Reshaping a nanobody against a bacterial Mrr-domain protein

The surface covered by the nanobody in this run was made of one face of a helix, several neighbouring strands and the loops around them, with basic side chains lying among hydrophobic ones. It belongs to a bacterial protein containing a type IV restriction endonuclease Mrr domain. All the structures and effects on binding described here came from prediction, and none from laboratory measurement.

Target sequence: MIPPFEFENWAVIALGGVPNTVQVGDMGIDGRIFPVGTRPQDQHSMFAGDWFPVQVKQQDRVGRPDIDSFEVVMEREDRPRGFFVAFSFTSDAVSECAAFHRRTNRLIKLITVQEILDEQHVQKM

Starting nanobody: QVQLQESGGGLVQAGGSLRLSCAASGSIAGIDAVTWYRQAPGKQREWVATMFSDIPDDYASSVEGRFTLSRDNAKNTVYLQMNSLKPEDTAVYYCNLWDDIDQYWGQGTQVTVSS

Backbone model:
Amino acid sequence: MIPPFEFENWAVIALGGVPNTVQVGDMGIDGRIFPVGTRPQDQHSMFAGDWFPVQVKQQDRVGRPDIDSFEVVMEREDRPRGFFVAFSFTSDAVSECAAFHRRTNRLIKLITVQEILDEQHVQKM
Amino acid sequence: QVQLQESGGGLVQAGGSLRLSCAASGSIAGIDAVTWYRQAPGKQREWVATMFSDIPDDYASSVEGRFTLSRDNAKNTVYLQMNSLKPEDTAVYYCNLWDDIDQYWGQGTQVTVSS
Repeated sequence: MIPPFEFENWAVIALGGVPNTVQVGDMGIDGRIFPVGTRPQDQHSMFAGDWFPVQVKQQDRVGRPDIDSFEVVMEREDRPRGFFVAFSFTSDAVSECAAFHRRTNRLIKLITVQEILDEQHVQKM
Repeated sequence: QVQLQESGGGLVQAGGSLRLSCAASGSIAGIDAVTWYRQAPGKQREWVATMFSDIPDDYASSVEGRFTLSRDNAKNTVYLQMNSLKPEDTAVYYCNLWDDIDQYWGQGTQVTVSS
């Protein structure tokens, strides 16, 4: 029962990304992953250069409609790679990501919360 | 940093076969996707096929049934077996690999199919 904004920020941070600082109209982007050495120095430069959108839903069985919405975001921002986090995904969501890549050459990685937790358990800092 | 090197291209007559290799300098065991693209002179780069980690490989309709992806993790290599080649398959073939947020490209290998 984690509030959606806190859950979104946790997931983005766990992936090594930068969450939104406020919950405002950056529709369909809950955070951004920046390549090493390219993190923005301030909010004005946050959207310049290379970055990859992250969308997070605190839901099981995220399906094709949610993937379709994220596809619009990736095309709008002209991003070749994006990340979608949820508790689980339907087979139709998975199939839609393959179809999207076939159409657009853009690749969405579907990541479960369990996969994030398993990765944190294996990595030692 | 992973480096990719394509090989196996060449000149072949229509109806023939070639096997392209995409050899990586590091492990490919944890990769998200390996994609082959091709680019003929004067045309945009075209998607050919993608090997996914968790779902069936996907192929462009123009090559389905003729091209087959495979991998050898011990050699860190992905293969594209190309059968029943047509002059329309003539292009430079590029291998692309996504590993999390890192994208790698090879330099390409020329495939020329003569009539």

Residues are numbered sequentially along each chain, without an antibody numbering scheme. Every substitution was made in the binder, on the best design so far.

In the first trial, D32→L in CDR1 made for a far worse predicted binder than the starting design. The aspartate had packed against the target's R81 and K109 and formed salt bridges with both. With leucine, the model could not place the nanobody reliably. Leucine has a similar shape but no charge, so it probably left those basic side chains without a partner.

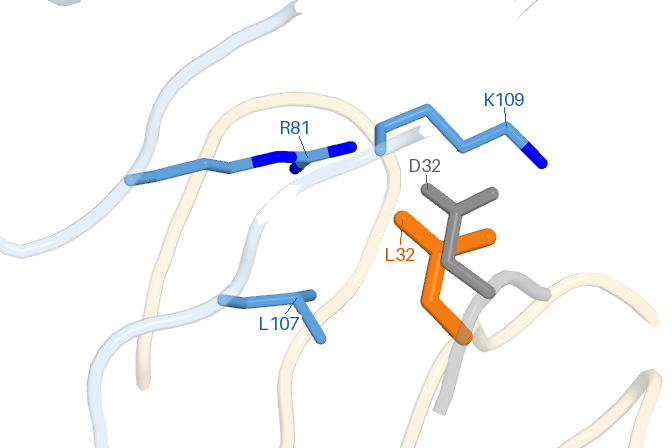
D32→L beside target R81, L107 and K109, with the old side chain gray, the new one orange and target residues blue, as in all close-ups. Here and below, any dashes link polar atoms that lie close in one sampled model; the text goes by what most predictions agree on, which may be fewer bonds.

In terms of predicted binding, D58→V in CDR2 was a step backward. D58 had lain against R102 on the target helix in a salt bridge, which valine cannot make, and the variant had no dependable binding position. Losing the charge pair is the likely cause.

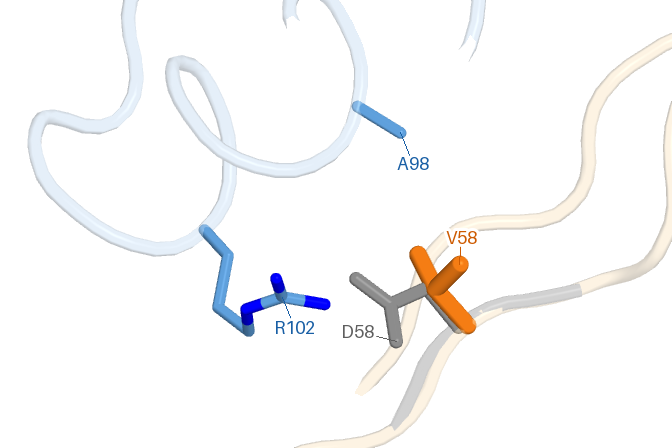
D58→V laid onto the earlier design's pose, near target A98 and R102.

With the starting design still the baseline, D100→W in CDR3 raised predicted affinity. The aspartate had contributed only a backbone hydrogen bond to the target's R81. Tryptophan kept that bond and packed against target L15, I33, F83, K109 and I111. A large aromatic ring seems to have suited this mostly hydrophobic patch, which the carboxylate had left unused. W100 was carried forward.

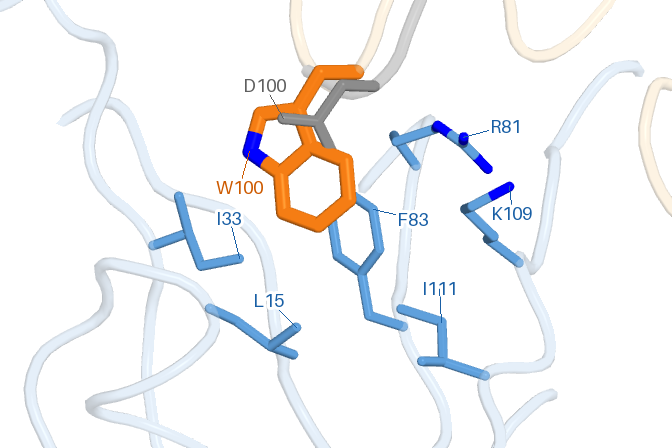
D100→W among target L15, I33, R81, F83, K109 and I111.

In models of the complex, the A29→R/D54→Y variant bound more favorably than the best design so far. In CDR1, A29 had made no lasting contact, whereas arginine reached the target's V122. In CDR2, D54 had only grazed target K109 and L110, whereas tyrosine packed on I108 and K109 and hydrogen-bonded to the I108 backbone. Tyrosine suits an exposed strand, offering a ring for packing and a hydroxyl for the main chain. Elsewhere, binder I55 gained target C97 and W100 gained V122, while the binder's F52 left target A98. The trial could not divide the credit, and both substitutions were kept.

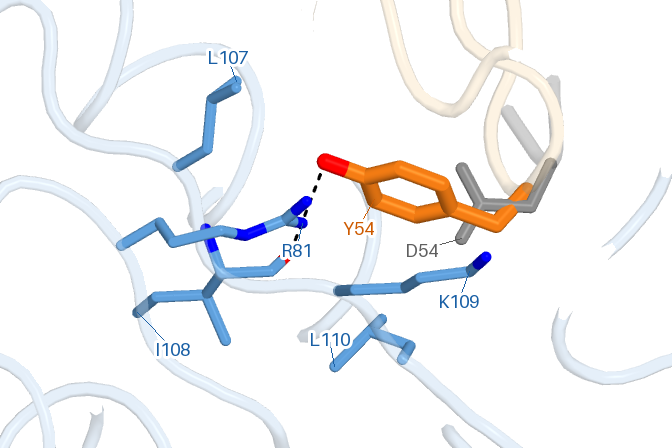
D54→Y with target R81, L107, I108, K109 and L110.

What G30→W/T50→Y did to predicted binding was reduce it sharply. G30 in CDR1 had just brushed the target's Q123, and T50 in CDR2 had packed on target H101. No trustworthy complex emerged. Either large ring may have crowded the interface, or the loop may have needed glycine's flexibility.

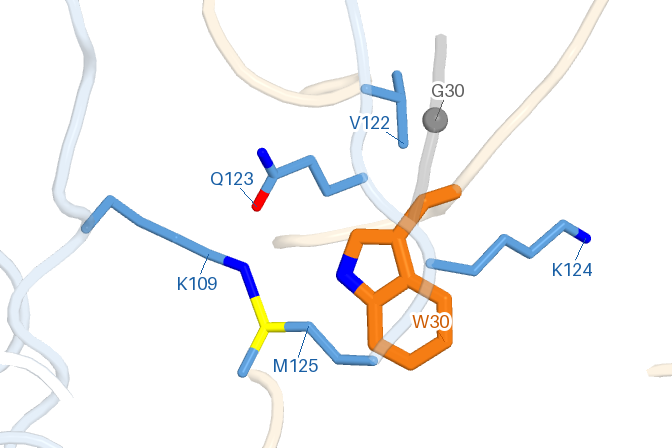
G30→W near target K109 and V122 through M125.

I101→L in CDR3 made for an essentially unchanged predicted binder. The isoleucine had packed against the target's I33, P35, F52 and F83. Leucine held all but P35, while the neighbouring W100 lost target L15 and I33. This hydrophobic patch apparently accepted either isomer, and I101 stayed.

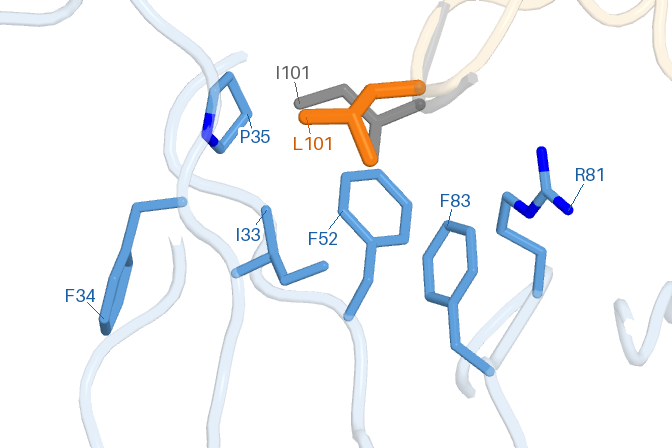
I101→L with target I33, F34, P35, F52, R81 and F83.

For predicted binding, T35→G in CDR1 was neither a gain nor a loss, and was not kept. The threonine by then made only marginal contact with the target's H101, and glycine made no steady contact. Binder Y54 lost its hydrogen bond to the I108 backbone, but binder W47, M51 and Y59 picked up target H101, M125 and R102, respectively, perhaps compensating.

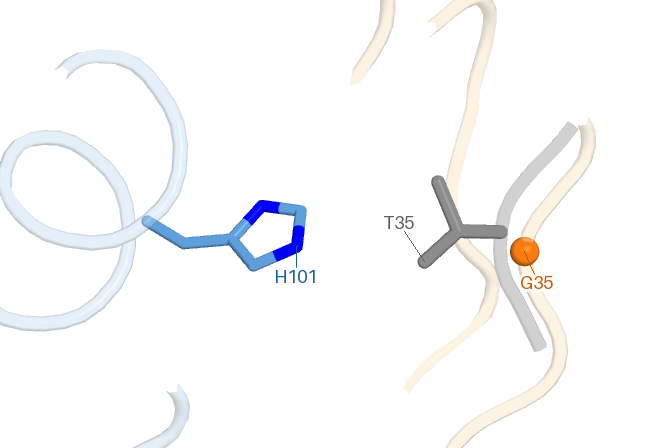
T35→G beside target H101.

At the same position, T35→H greatly lowered predicted affinity. Histidine made more contact than threonine had, hydrogen-bonding to the target's H101 and packing on H101 and L107. However, binder A33 came off L107, T50 came off H101, and Y54 lost its bond to I108. Since glycine had been tolerated even without that bond, the likelier problem was bulk, with the ring displacing its neighbours from the target.

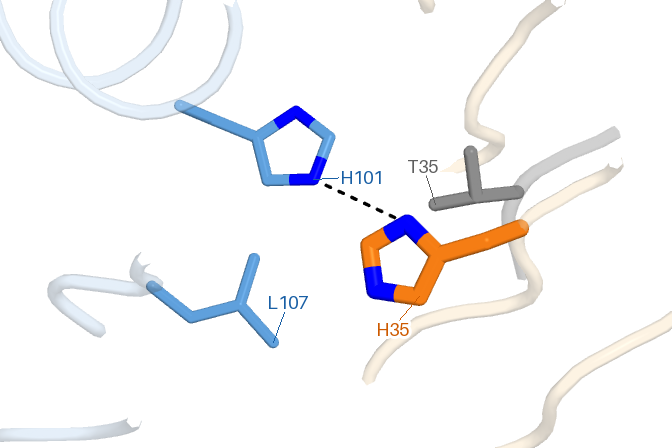
T35→H with target H101 and L107.

The F52→V variant, altered in the binder's CDR2, was modelled to bind less favorably than the best design so far. Phenylalanine had packed on the target's H101 and L107, whereas valine scarcely reached L107. Binder A33, Y54 and I55 also lost their packing on target L107, I108 and C97, respectively. The ring probably both filled the space between helix and strand and supported the residues around it.

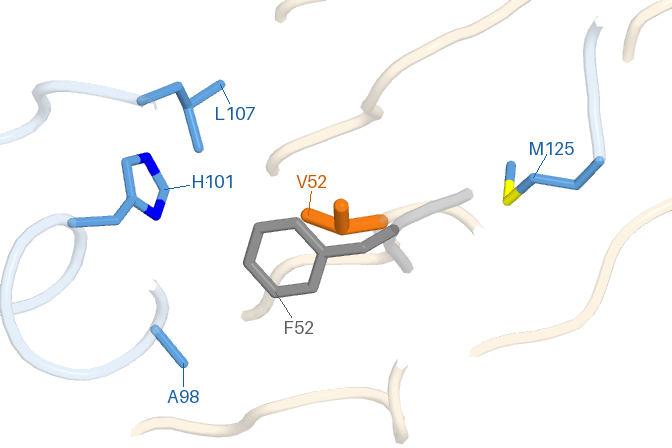
F52→V near target A98, H101, L107 and M125.

I31→R in CDR1 did essentially nothing to predicted binding. Isoleucine had skimmed the target's Q123, while arginine packed on M125, and binder W47 gained target H101. These added contacts brought no evident benefit, and I31 was retained.

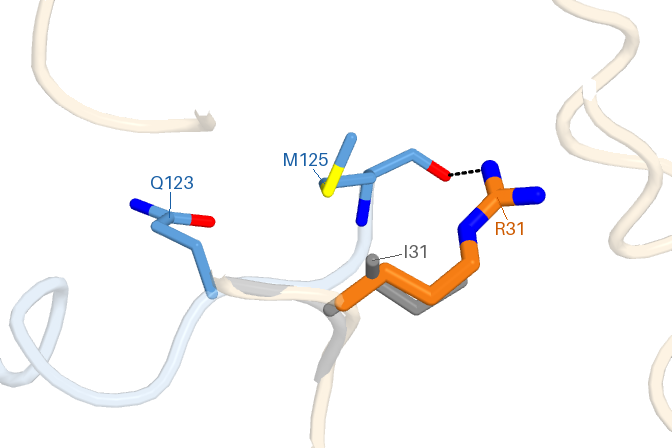
I31→R near target Q123 and M125.

T50→P/I101→V made for a much worse predicted binder. Proline still packed on the target's H101, and valine kept target I33, F52 and F83 while losing P35, just as the tolerated leucine had. Binder A33 and I55 lost target L107 and V94, respectively. These modest changes hardly explain so large a drop. Proline may have strained the strand leading into CDR2, but neither substitution was tested alone.

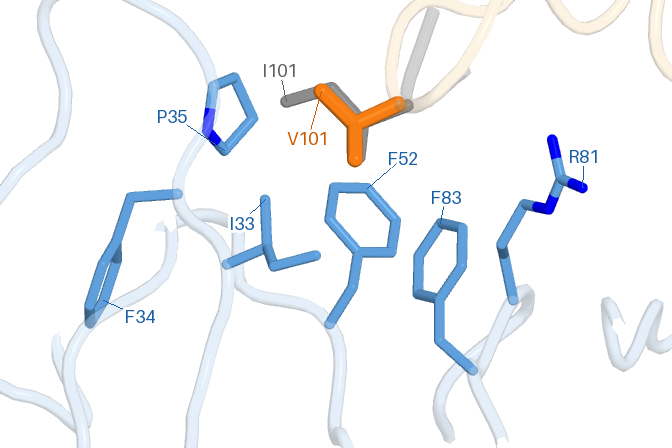
I101→V with target I33, F34, P35, F52, R81 and F83.

In terms of predicted binding, R29→Q was level with the best design so far. Arginine's packing on the target's V122 gave way to glancing contacts with V122, Q123 and K124. That suggested neither the packing nor the charge mattered much, though R29 remained in place.

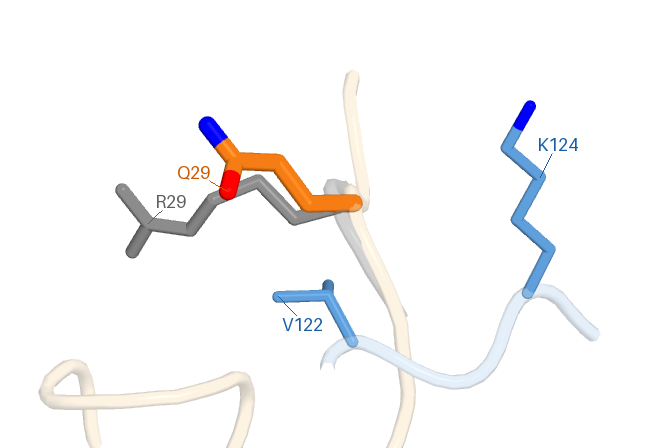
R29→Q near target V122 and K124.

S53→T in CDR2 kept predicted affinity at baseline. Serine had lightly touched the target's K109 and Q123, and threonine held no contact. Binder A33 and F52 lost their packing on target L107 and H101, respectively, without an apparent cost. The extra methyl group was not carried forward.

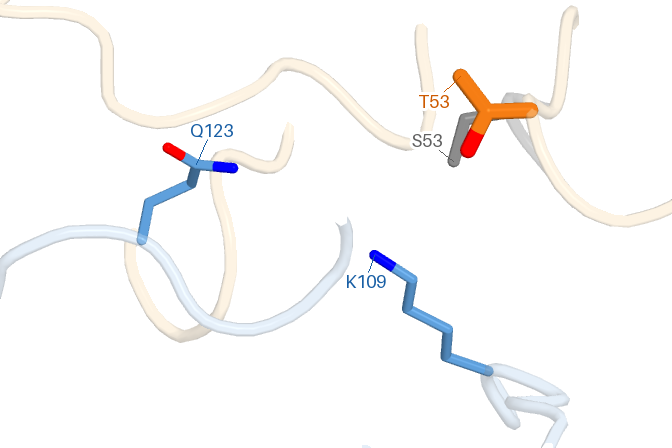
S53→T near target K109 and Q123.

In the modelled complex, the F52→H/W100→I variant bound far less favorably. The binder's F52 had covered target H101 and L107, and W100 had spread across target L15, I33, F83, K109, I111, H121 and V122. With a more polar ring at one site and a smaller side chain at the other, the binder's placement became uncertain. Earlier trials had favored the large aromatic at each position, so both substitutions could have contributed.

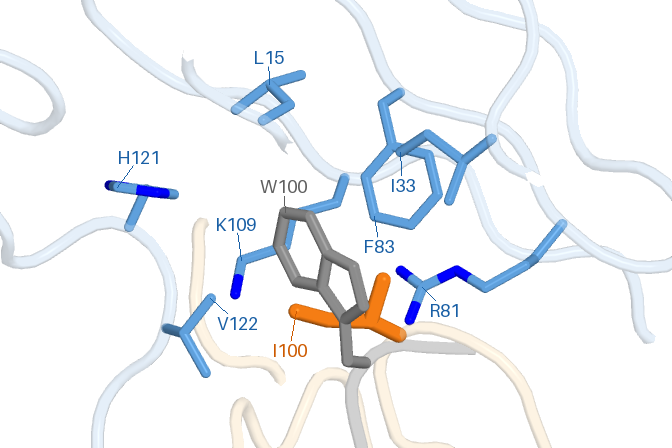
W100→I laid onto the earlier design's pose, with target L15, I33, R81, F83, K109, H121 and V122.

D32→N reduced predicted binding severely. Asparagine still packed on the target's R81 and K109 and hydrogen-bonded to R81, but the salt bridges were gone. Because the amide nearly matches aspartate in size and shape, this result, together with the leucine one, pointed to the negative charge itself as what the site needed.

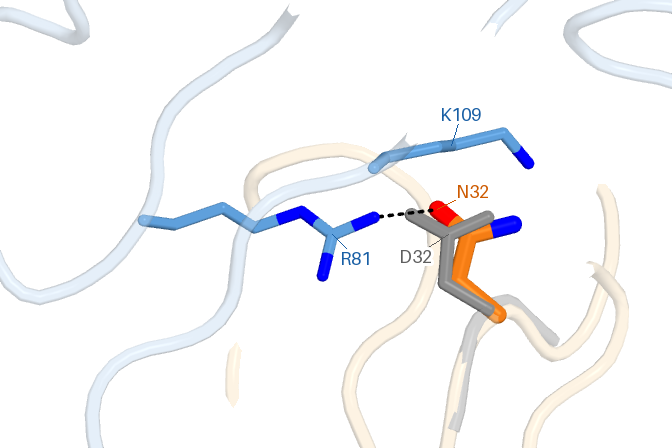
D32→N with target R81 and K109.

A33→V in CDR1 made for a better predicted binder. Both alanine and valine packed on the target's L107, so no new partner accounts for the gain. The additional methyl groups may have fitted more snugly against the leucine or steadied the loop beside D32. V33 joined the best design so far.

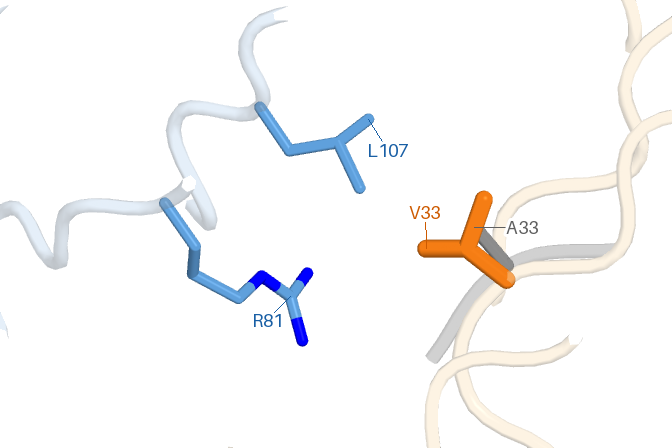
A33→V near target R81 and L107.

For predicted binding, I55→L/D58→Y in CDR2 was a step back from that design. Leucine preserved isoleucine's packing on V94, C97 and A98 of the target helix. Tyrosine packed on A98 but gave up aspartate's packing and salt bridge with R102, while binder W100 picked up target K109. The lost charge pair is the natural suspect, given the D58→V result, although a cost from leucine cannot be excluded.

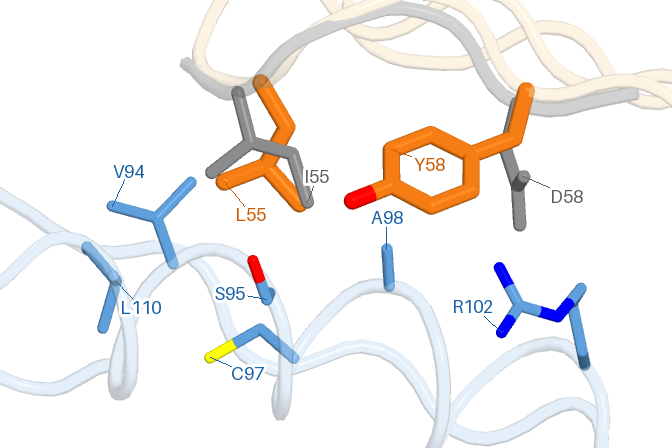
I55→L/D58→Y with target V94, S95, C97, A98, R102 and L110.

Against the best design so far, R29→S left predicted affinity about where it was. The short serine lost the packing on the target's V122 and only grazed Q123 and K124. As with glutamine, arginine's reach seemed dispensable, but the design was left as it stood.

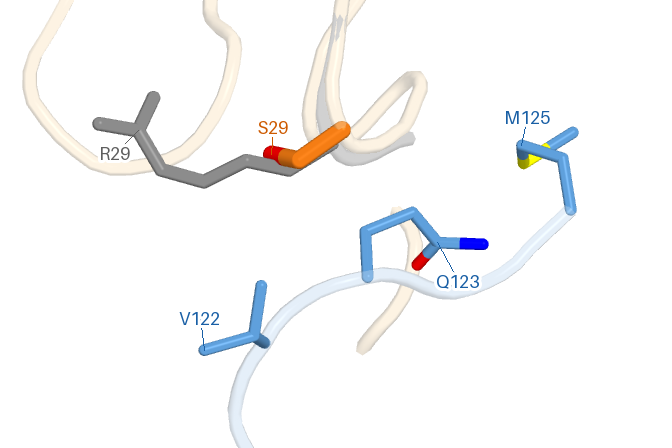
R29→S near target V122, Q123 and M125.

The R29→T variant was modelled to bind about as favorably as the best design so far, and was not adopted. Threonine also gave up the target's V122, retaining just a faint contact with K124. Such tolerance at position 29 suggests that Y54 supplied most of the earlier joint gain, although D54→Y was never tried alone.

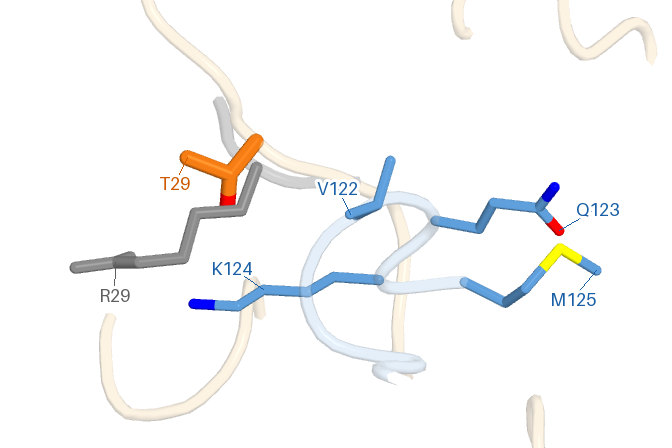
R29→T near target V122 through M125.

The best design overall carried A29→R/A33→V/D54→Y/D100→W. It was predicted to bind far better than the starting nanobody, with a confidently modelled interface.

Final nanobody: QVQLQESGGGLVQAGGSLRLSCAASGSIRGIDVVTWYRQAPGKQREWVATMFSYIPDDYASSVEGRFTLSRDNAKNTVYLQMNSLKPEDTAVYYCNLWDWIDQYWGQGTQVTVSS

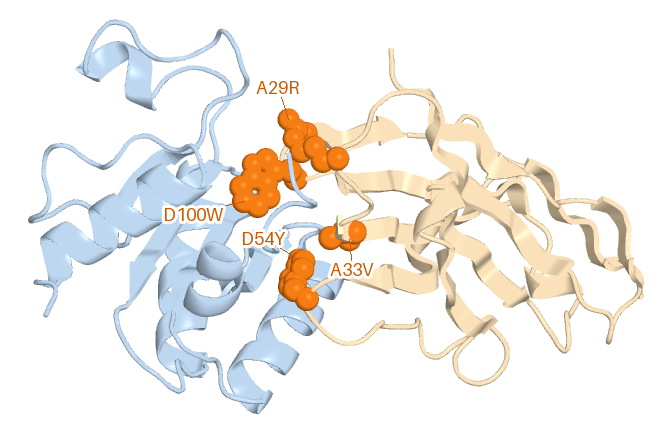
The whole final complex, with the target pale blue, the binder pale orange and the side chains that differ from the start as orange spheres.

For this target, the predictions favor acidic partners for its basic residues, above all binder D32 against R81 and K109, and also D58 against R102. They favor broad hydrophobic coverage from CDR3, with tryptophan at binder position 100 over target L15, I33, F83 and I111, and isoleucine or leucine at 101 beside it. Binder W98, which lay on target F52, P80, R81 and L107, was never varied. Around target H101 and L107, the preferred binder residues are phenylalanine at 52, valine at 33 and something small at 35. Binder Y54 along the I108 strand and I55 against the helix complete the modelled interface, while positions 29, 31 and 53 tolerated the changes tried.

The predictions argue against neutralizing either of those aspartates, shrinking the binder's F52 or putting a bulky side chain at its position 35. Replacing binder G30, T50 or W100 also calls for caution, though those losses came only in paired substitutions.